User: The target is phenylpyruvate tautomerase PptA from Ilumatobacter fluminis.

Target sequence: MPIANCFVRSDIGPIDVDRVVEVWSVVSGVADEEMTVNVVRGEQGGKRYAATASLTLPSLWSGDDVERLATGLSQALADATGAAADSILVITTLIPSGSVVEAGHLVHW

Starting minibinder: SDAAFAAEFRSLSPSAREFVARPLDKFAEIFASLRENGLLPGRSGSFSEALRRYFRIALRRYEREERRHQ

Folding the sequences together gives this model.
Amino acid sequence: MPIANCFVRSDIGPIDVDRVVEVWSVVSGVADEEMTVNVVRGEQGGKRYAATASLTLPSLWSGDDVERLATGLSQALADATGAAADSILVITTLIPSGSVVEAGHLVHW
Amino acid sequence: SDAAFAAEFRSLSPSAREFVARPLDKFAEIFASLRENGLLPGRSGSFSEALRRYFRIALRRYEREERRHQ
């Protein structure tokens, strides 16, 4: 259940979202069926990034898995945007059991 | 280990081996692209670890498909 919400700067060309998922799966070692990537393009002010991402993870993931998922997402976004790795920002939030409703049901882990 | 990985791959049935070979080829393509563009960590022994993890994904997928055809 890794959920990535990505904001890509509007002057970046079209993003192949399926490629982002594929690369992310490869580098993180997490199956692509477990992932969701949303991409929105828009204007950005202040410190500029090619892309920023909010990565939401259930707290059940190990510290090593969290690290691989976060760094892998950064790598996948750099690949898809053609931007340098230092222009990608990923912020990870771990959410506790009982914070998710899926298919109309409260999810516990 | 690389030796344990190779032994496990060789121990697969011909159908399982054929099924997982295609995903492993995709892995190699992606990893090569990331390396060429300077997007991989330079010091990590992570290639072998990533390969083994992706092999597990492919094998688990094969096992699910096999159960559907029972």

Expert: All structures and binding outcomes here come from computation, and none is measured.

User: Taking the starting binder as the reference, what is the expected effect of its Leu34Tyr and Pro41His changes?

Expert: Binding is likely impaired. In the reference, Leu34 on the binder's second helix rests against target Val23 and Asp79, while loop residue Pro41 only grazes target Gln75. The mutant has no reliable predicted placement. Tyrosine may be too bulky for the leucine's spot, but the two changes cannot be separated.

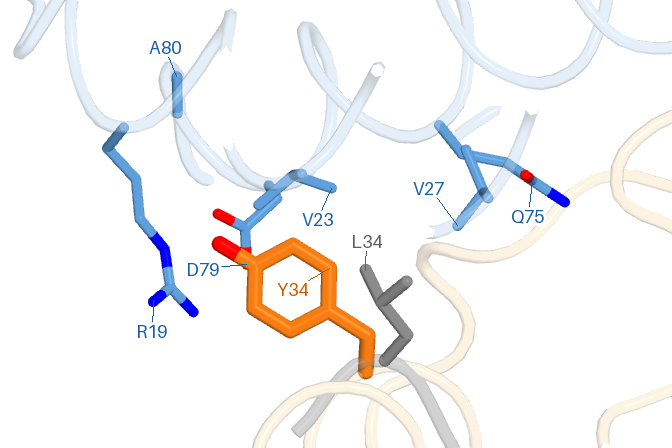
Leu34Tyr overlaid on the earlier pose near target Val23 and Asp79, with the old side chain gray, the new one orange and target residues blue. These views use one predicted model apiece and draw its polar contacts as dashes; the text goes by what most predictions agree on, which may be fewer bonds.

User: Is the Arg53Tyr, Arg61Tyr mutant worse at binding than the reference?

Expert: Yes, it is predicted to be worse. Both arginines are on the binder's third helix. Arg53 lies against target Gly29 and Arg68, and Arg61 forms salt bridges with target Asp32 and Glu33. The mutant cannot be placed with confidence. Losing the positive charge opposite those two acids is a plausible cause, though position 53 may contribute.

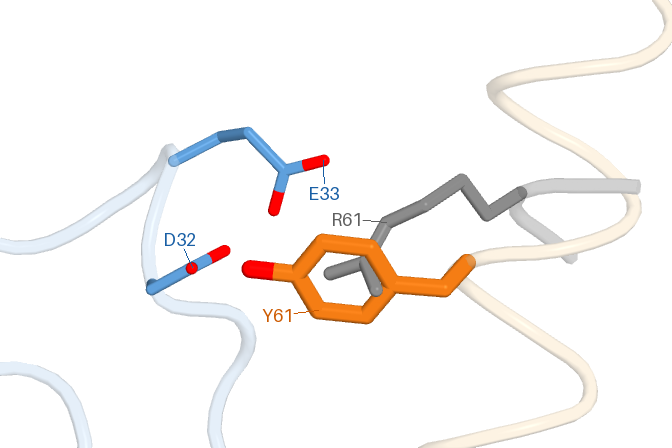
Arg61Tyr overlaid on the earlier pose beside target Asp32 and Glu33.

User: Does binding survive Arg53Gln and Ile57Trp intact?

Expert: No, it is expected to weaken, and no dependable pose emerges. Binder Ile57, one helical turn past Arg53, sits on target Gly29, Val30 and Ala31. That stretch offers little side-chain bulk and lets a helix come close, so tryptophan may hold the partners apart. Glutamine removes a like-charge pairing with target Arg68, but any benefit is hidden.

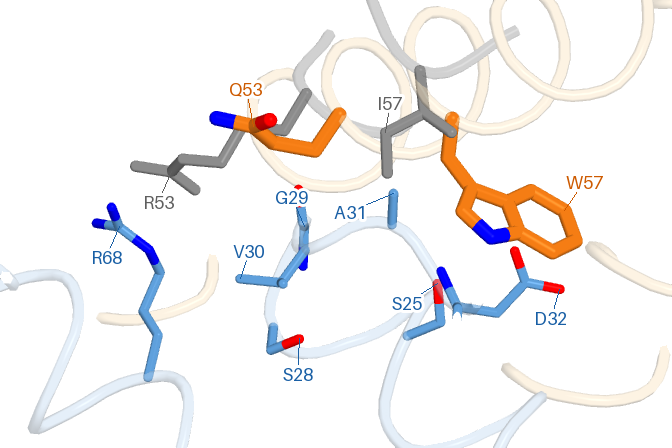
Ile57Trp and Arg53Gln with target Gly29, Val30, Ala31 and Arg68.

User: Tell me whether Lys26Arg with Ser44Thr improves affinity.

Expert: Yes, predicted affinity improves greatly, and this mutant becomes the reference. On the binder's second helix, Arg26 keeps the lysine's packing and salt bridge with target Glu22, although it also approaches the positive target Arg19. Loop position 44 makes no steady contact with either side chain, and binder Tyr54 gains contact with target Ser25. Arginine's broad charged head may engage Glu22 better, but the contacts do not explain so large a gain or assign it to either change.

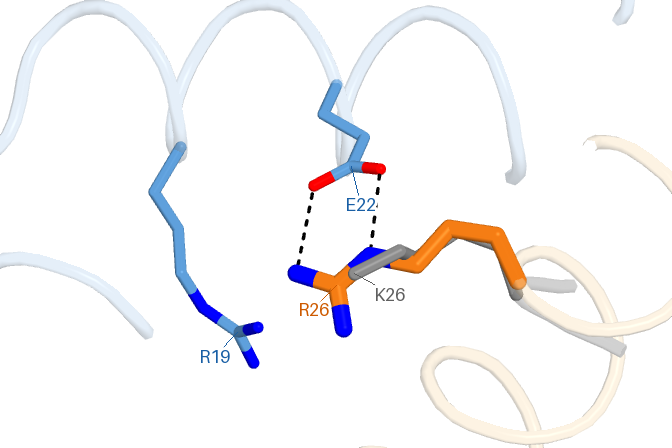
Lys26Arg beside target Glu22 and Arg19.

User: Would Ala32Leu, Arg61Lys and Tyr62Phe be worth keeping for binding?

Expert: Yes, modelled binding improves, and all three enter the reference. Binder Lys61 preserves the salt bridges to target Asp32 and Glu33, so either basic residue can serve there. Binder positions 32 and 62 have no lasting target contact before or after. Their more hydrophobic side chains might steady the binder's own fold, but the interface shows no clear cause.

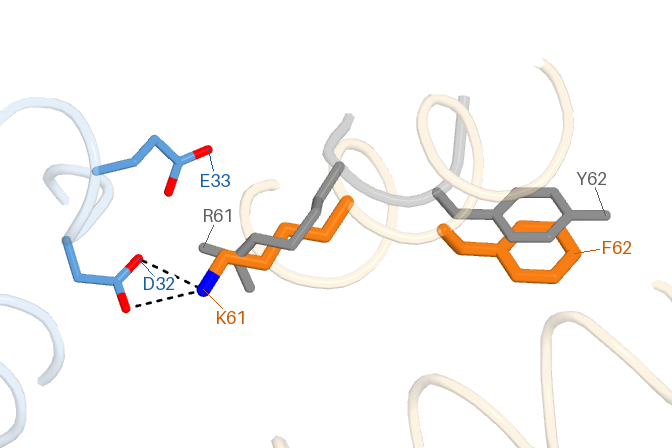
Arg61Lys and Tyr62Phe, with target Asp32 and Glu33.

User: Report the expected outcome of Tyr54Asn with Arg64Trp.

Expert: Binding is likely weaker than in the reference. Tyr54, on the binder's third helix, covers target Ser25 and Val26. Asparagine still touches Val26 and adds a hydrogen bond to its backbone, but loses Ser25. Further along the helix, Trp64 gives up the arginine's salt bridge with target Glu33 and finds no stable replacement. The new hydrogen bond apparently cannot offset the combined losses.

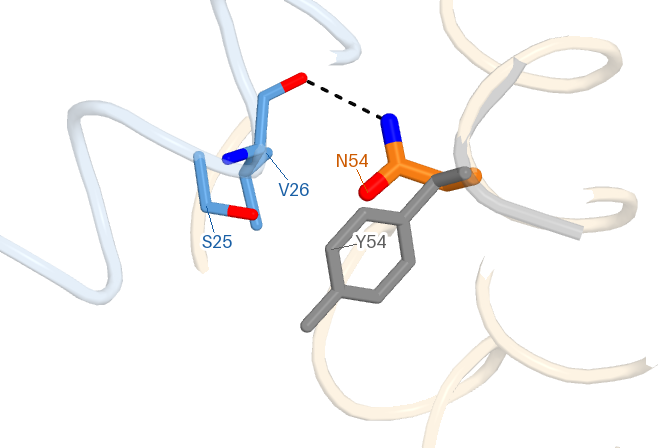
Tyr54Asn against target Ser25 and Val26.

User: Does a mutant with Arg53Ile, Tyr54Ile and Arg64Phe bind worse than the reference?

Expert: Yes, far worse by prediction, with no trustworthy pose. Together, the changes remove the long side chain reaching target Gly29 and Arg68, the ring over target Ser25 and Val26, and the charge paired with target Glu33. Extra hydrophobicity probably cannot replace shape and charge matching on this partly polar surface.

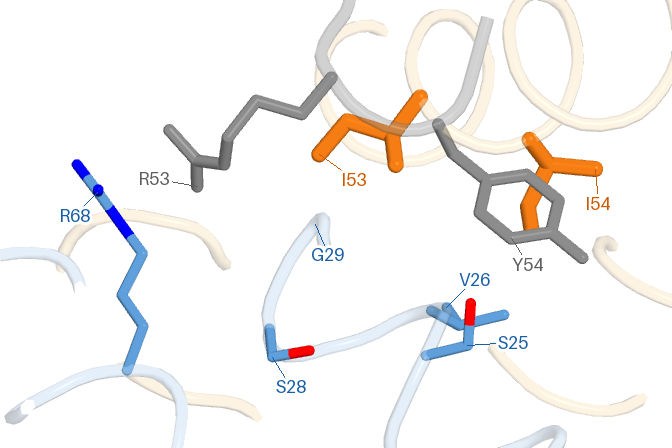
Arg53Ile and Tyr54Ile near target Ser25, Val26, Gly29 and Arg68.

User: Does binding hold up under Leu39Lys, Pro41Ser and Ile57Tyr?

Expert: No, computed binding falls sharply, and the binder's position becomes uncertain. Loop residue Leu39 normally lies against target Ala78 and Asp79. Lysine could in principle pair with the acid, but offers a poorer nonpolar surface. Tyrosine puts another large ring where Ile57 meets target Gly29 to Ala31. Either could be costly, and the effect of replacing Pro41, at the edge of target Gln75, cannot be read here.

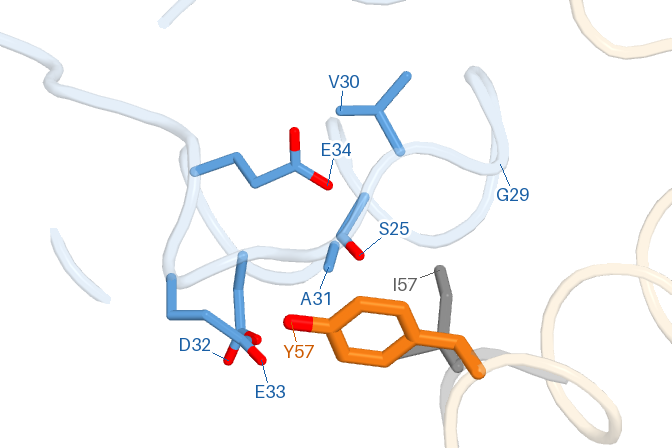
Ile57Tyr overlaid on the earlier pose at target Gly29, Val30 and Ala31.

User: Do Pro41Ser and Arg43Ala raise affinity?

Expert: Yes, affinity is predicted to rise, and both changes join the reference. Where proline hardly reached target Gln75, binder Ser41 forms a hydrogen bond with it. Arg43 had no consistent contact, whereas Ala43 nestles against target Glu67 and Arg68. Binder Thr44 also gains packing with target Val27. Small side chains seem to let this loop settle onto the target, though the credit belongs to the pair. It also suggests that Ser41 was not the main problem in the previous mutant.

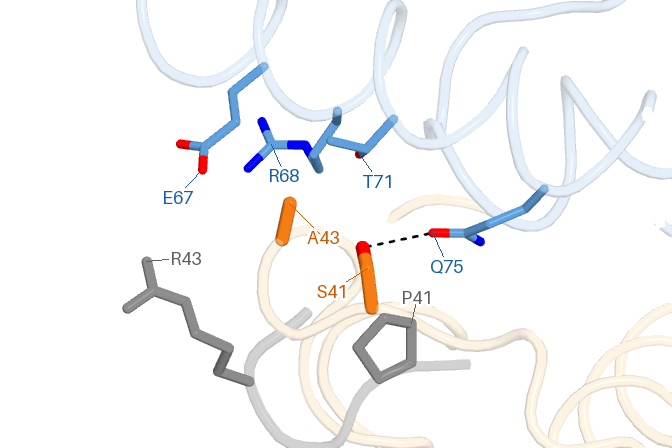
Arg43Ala and Pro41Ser near target Glu67, Arg68, Thr71 and Gln75, with the old binder laid onto the new pose.

User: If Ile30Glu and Ile57His were adopted, would they be worth keeping?

Expert: No, predicted binding declines steeply, and no convincing pose remains. Ile30, on the binder's second helix, contacts target Glu22, Val23 and Val26. Glutamate would put a negative charge against two valines and beside another acid. Histidine brings a polar ring to the close fit at target Gly29 to Ala31. Both look unfavorable, but their shares are unknown.

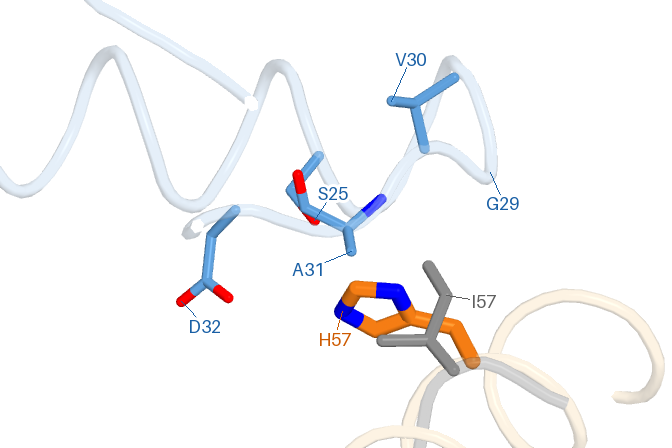
Ile57His beside target Gly29, Val30 and Ala31.

User: What outcome is expected from Arg10Glu with Ser33Asp?

Expert: Binding is likely comparable to the reference, which stays unchanged. Position 10, on the binder's first helix, makes no steady target contact with either charge. Ser33, on the second helix, has none either, while Asp33 gains a salt bridge with target Arg19 but sits near target Asp79. Attraction and repulsion may roughly cancel.

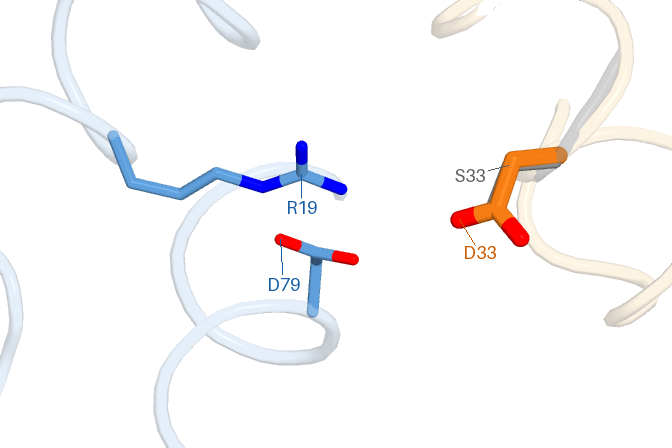
Ser33Asp with target Arg19 and Asp79.

User: Is the Thr44Ser, Ile57Val mutant a worse binder than the reference?

Expert: Yes, it is predicted to be much worse, although each change removes just one methyl group. Binder Ser44 keeps the threonine's hydrogen bond to target Gln75 but loses target Val27. Val57 still touches target Gly29, Val30 and Ala31. Elsewhere, binder Ser41 loses its hydrogen bond to Gln75, Ala43 leaves target Arg68, and Arg53 leaves Gly29. These scattered losses suggest that one or both methyl groups help seat the whole binder.

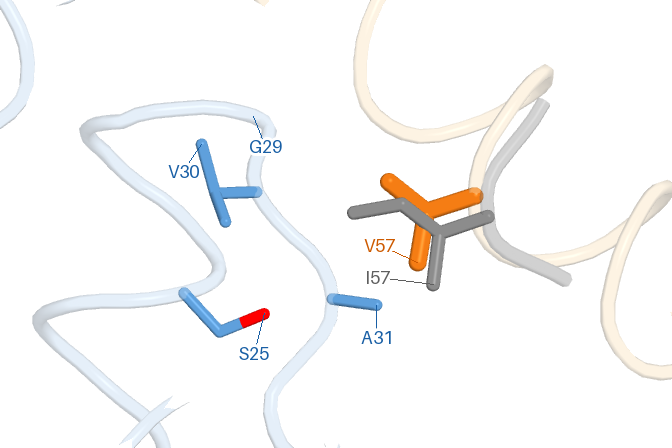
Ile57Val against target Gly29, Val30 and Ala31.

User: Does binding remain intact with Phe31Ile, Leu39Phe and Ser41Thr?

Expert: No, it weakens in the model. On the binder's second helix, Ile31 packs against target Val26, which the phenylalanine only brushed, and Phe39 keeps the leucine's contacts with target Ala78 and Asp79. However, Thr41 loses the hydrogen bond to target Gln75, binder Ala43 leaves target Glu67 and Arg68, and binder Thr44 leaves target Val27. Added bulk at 39 or 41 may dislodge the loop.

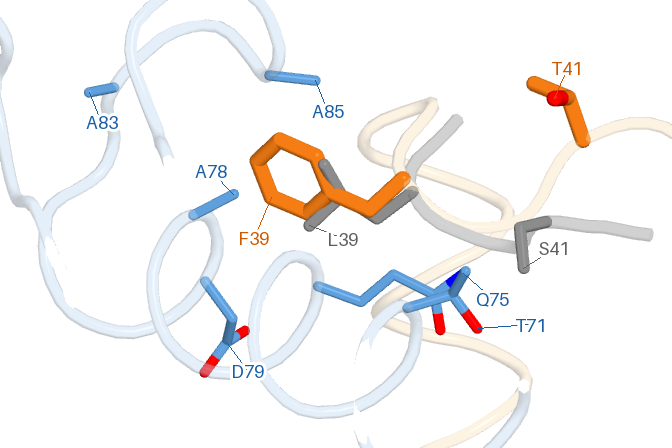
Leu39Phe and Ser41Thr near target Gln75, Ala78 and Asp79.

User: Tell me whether affinity improves with Arg53Leu and Ile57Gln.

Expert: No, expected affinity drops heavily, and the pose is unreliable. Leucine lacks the arginine's reach toward target Gly29 and Arg68, while glutamine places a polar amide on target Gly29 to Ala31. Every mutant so far that replaces binder Arg53 or Ile57 fares worse, suggesting a demanding fit along this helix, although none changes just one residue.

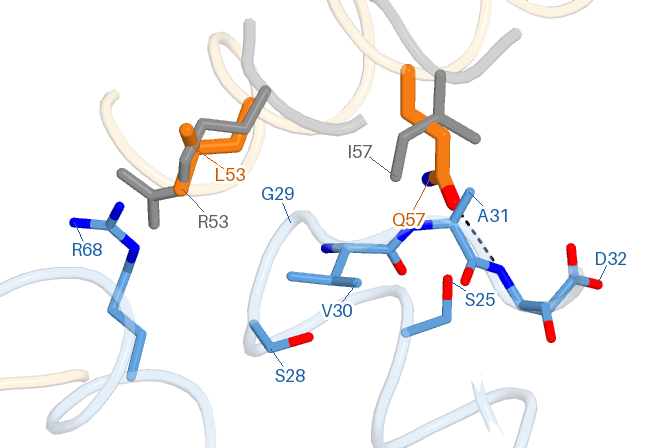
Ile57Gln and Arg53Leu with target Gly29, Val30, Ala31 and Arg68.

User: Would Ile30Ala and Ser41His be worth adopting?

Expert: No, modelled binding declines severely, with no well-defined placement. Alanine at binder position 30 is too short to fill the isoleucine's space against target Glu22, Val23 and Val26. Histidine replaces the small hydroxyl side chain that bonds to target Gln75. A cavity, a crowded loop or both could be responsible.

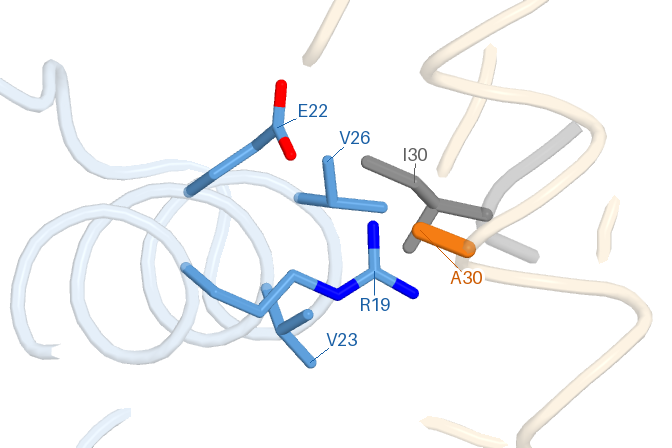
Ile30Ala facing target Glu22, Val23 and Val26.

User: Report the expected binding outcome of Leu34Glu with Ala43Arg.

Expert: It is likely impaired relative to the reference. Binder Glu34 still touches target Val23 and Asp79 and gains a salt bridge with target Arg19, but puts its charge beside the acidic Asp79. Binder Arg43 forms a salt bridge with target Glu67 and touches target Thr71, while losing the alanine's contact with target Arg68. Binder Lys61 also loses its bridge to target Glu33. The new ion pairs seem not to repay the repulsion and altered fit.

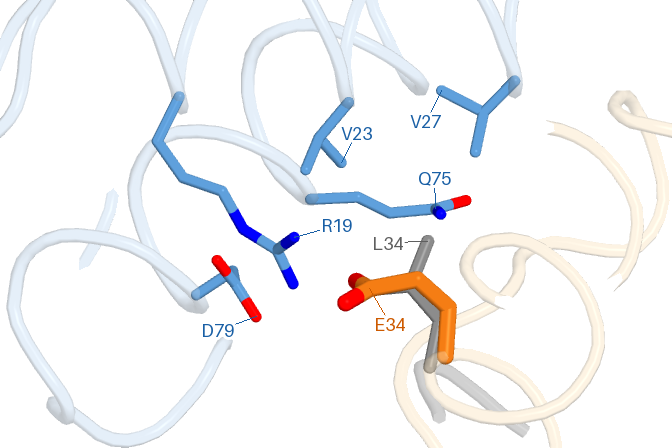
Leu34Glu among target Arg19, Val23 and Asp79.

User: Which design is best overall, and what does this target want from a binder?

Expert: The best carries Lys26Arg, Ala32Leu, Pro41Ser, Arg43Ala, Ser44Thr, Arg61Lys and Tyr62Phe. It is predicted to bind far better than the start, with a confidently modelled interface.

Final sequence: SDAAFAAEFRSLSPSAREFVARPLDRFAEIFLSLRENGLLSGATGSFSEALRRYFRIALRKFEREERRHQ

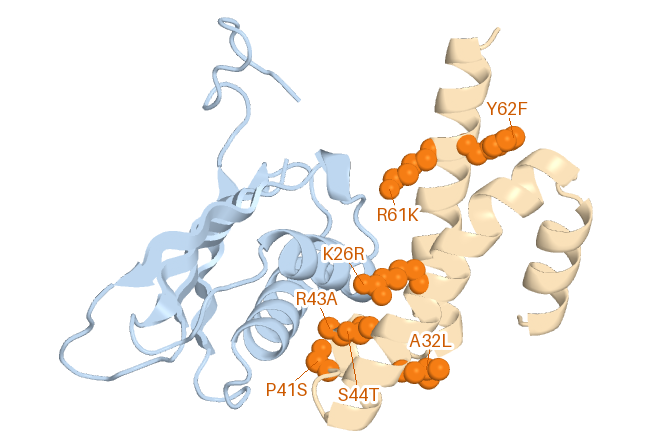
The final complex, with the target pale blue, the binder pale orange and side chains that differ from the start as orange spheres.

Because the changes come in groups, individual preferences are inferences. The predictions favor a hydrophobic center, with binder Phe27, Ile30, Leu34 and Tyr54 around target Val23 and Val26, Leu39 on target Ala78 and Asp79, and Ile57 fitted to target Gly29 to Ala31. They favor positive charges facing the target's acids: Arg26 for Glu22, Lys61 for Asp32 and Glu33, and Arg64 for Glu33. Binder Arg53 is best kept despite its like-charged neighbor, target Arg68. The binder's loop does best with small residues, Ser41 and Thr44 bonding to target Gln75, Thr44 also touching target Val27, and Ala43 against target Glu67 and Arg68.

The predictions argue against rings, polar groups or a shorter side chain at binder position 57, acids at 30 or 34, shrinking 30 or 54, bulk in the loop, and trading the third helix's charges for hydrophobic residues. They give little reason to add a salt bridge that brings a like charge with it or disturbs the packing.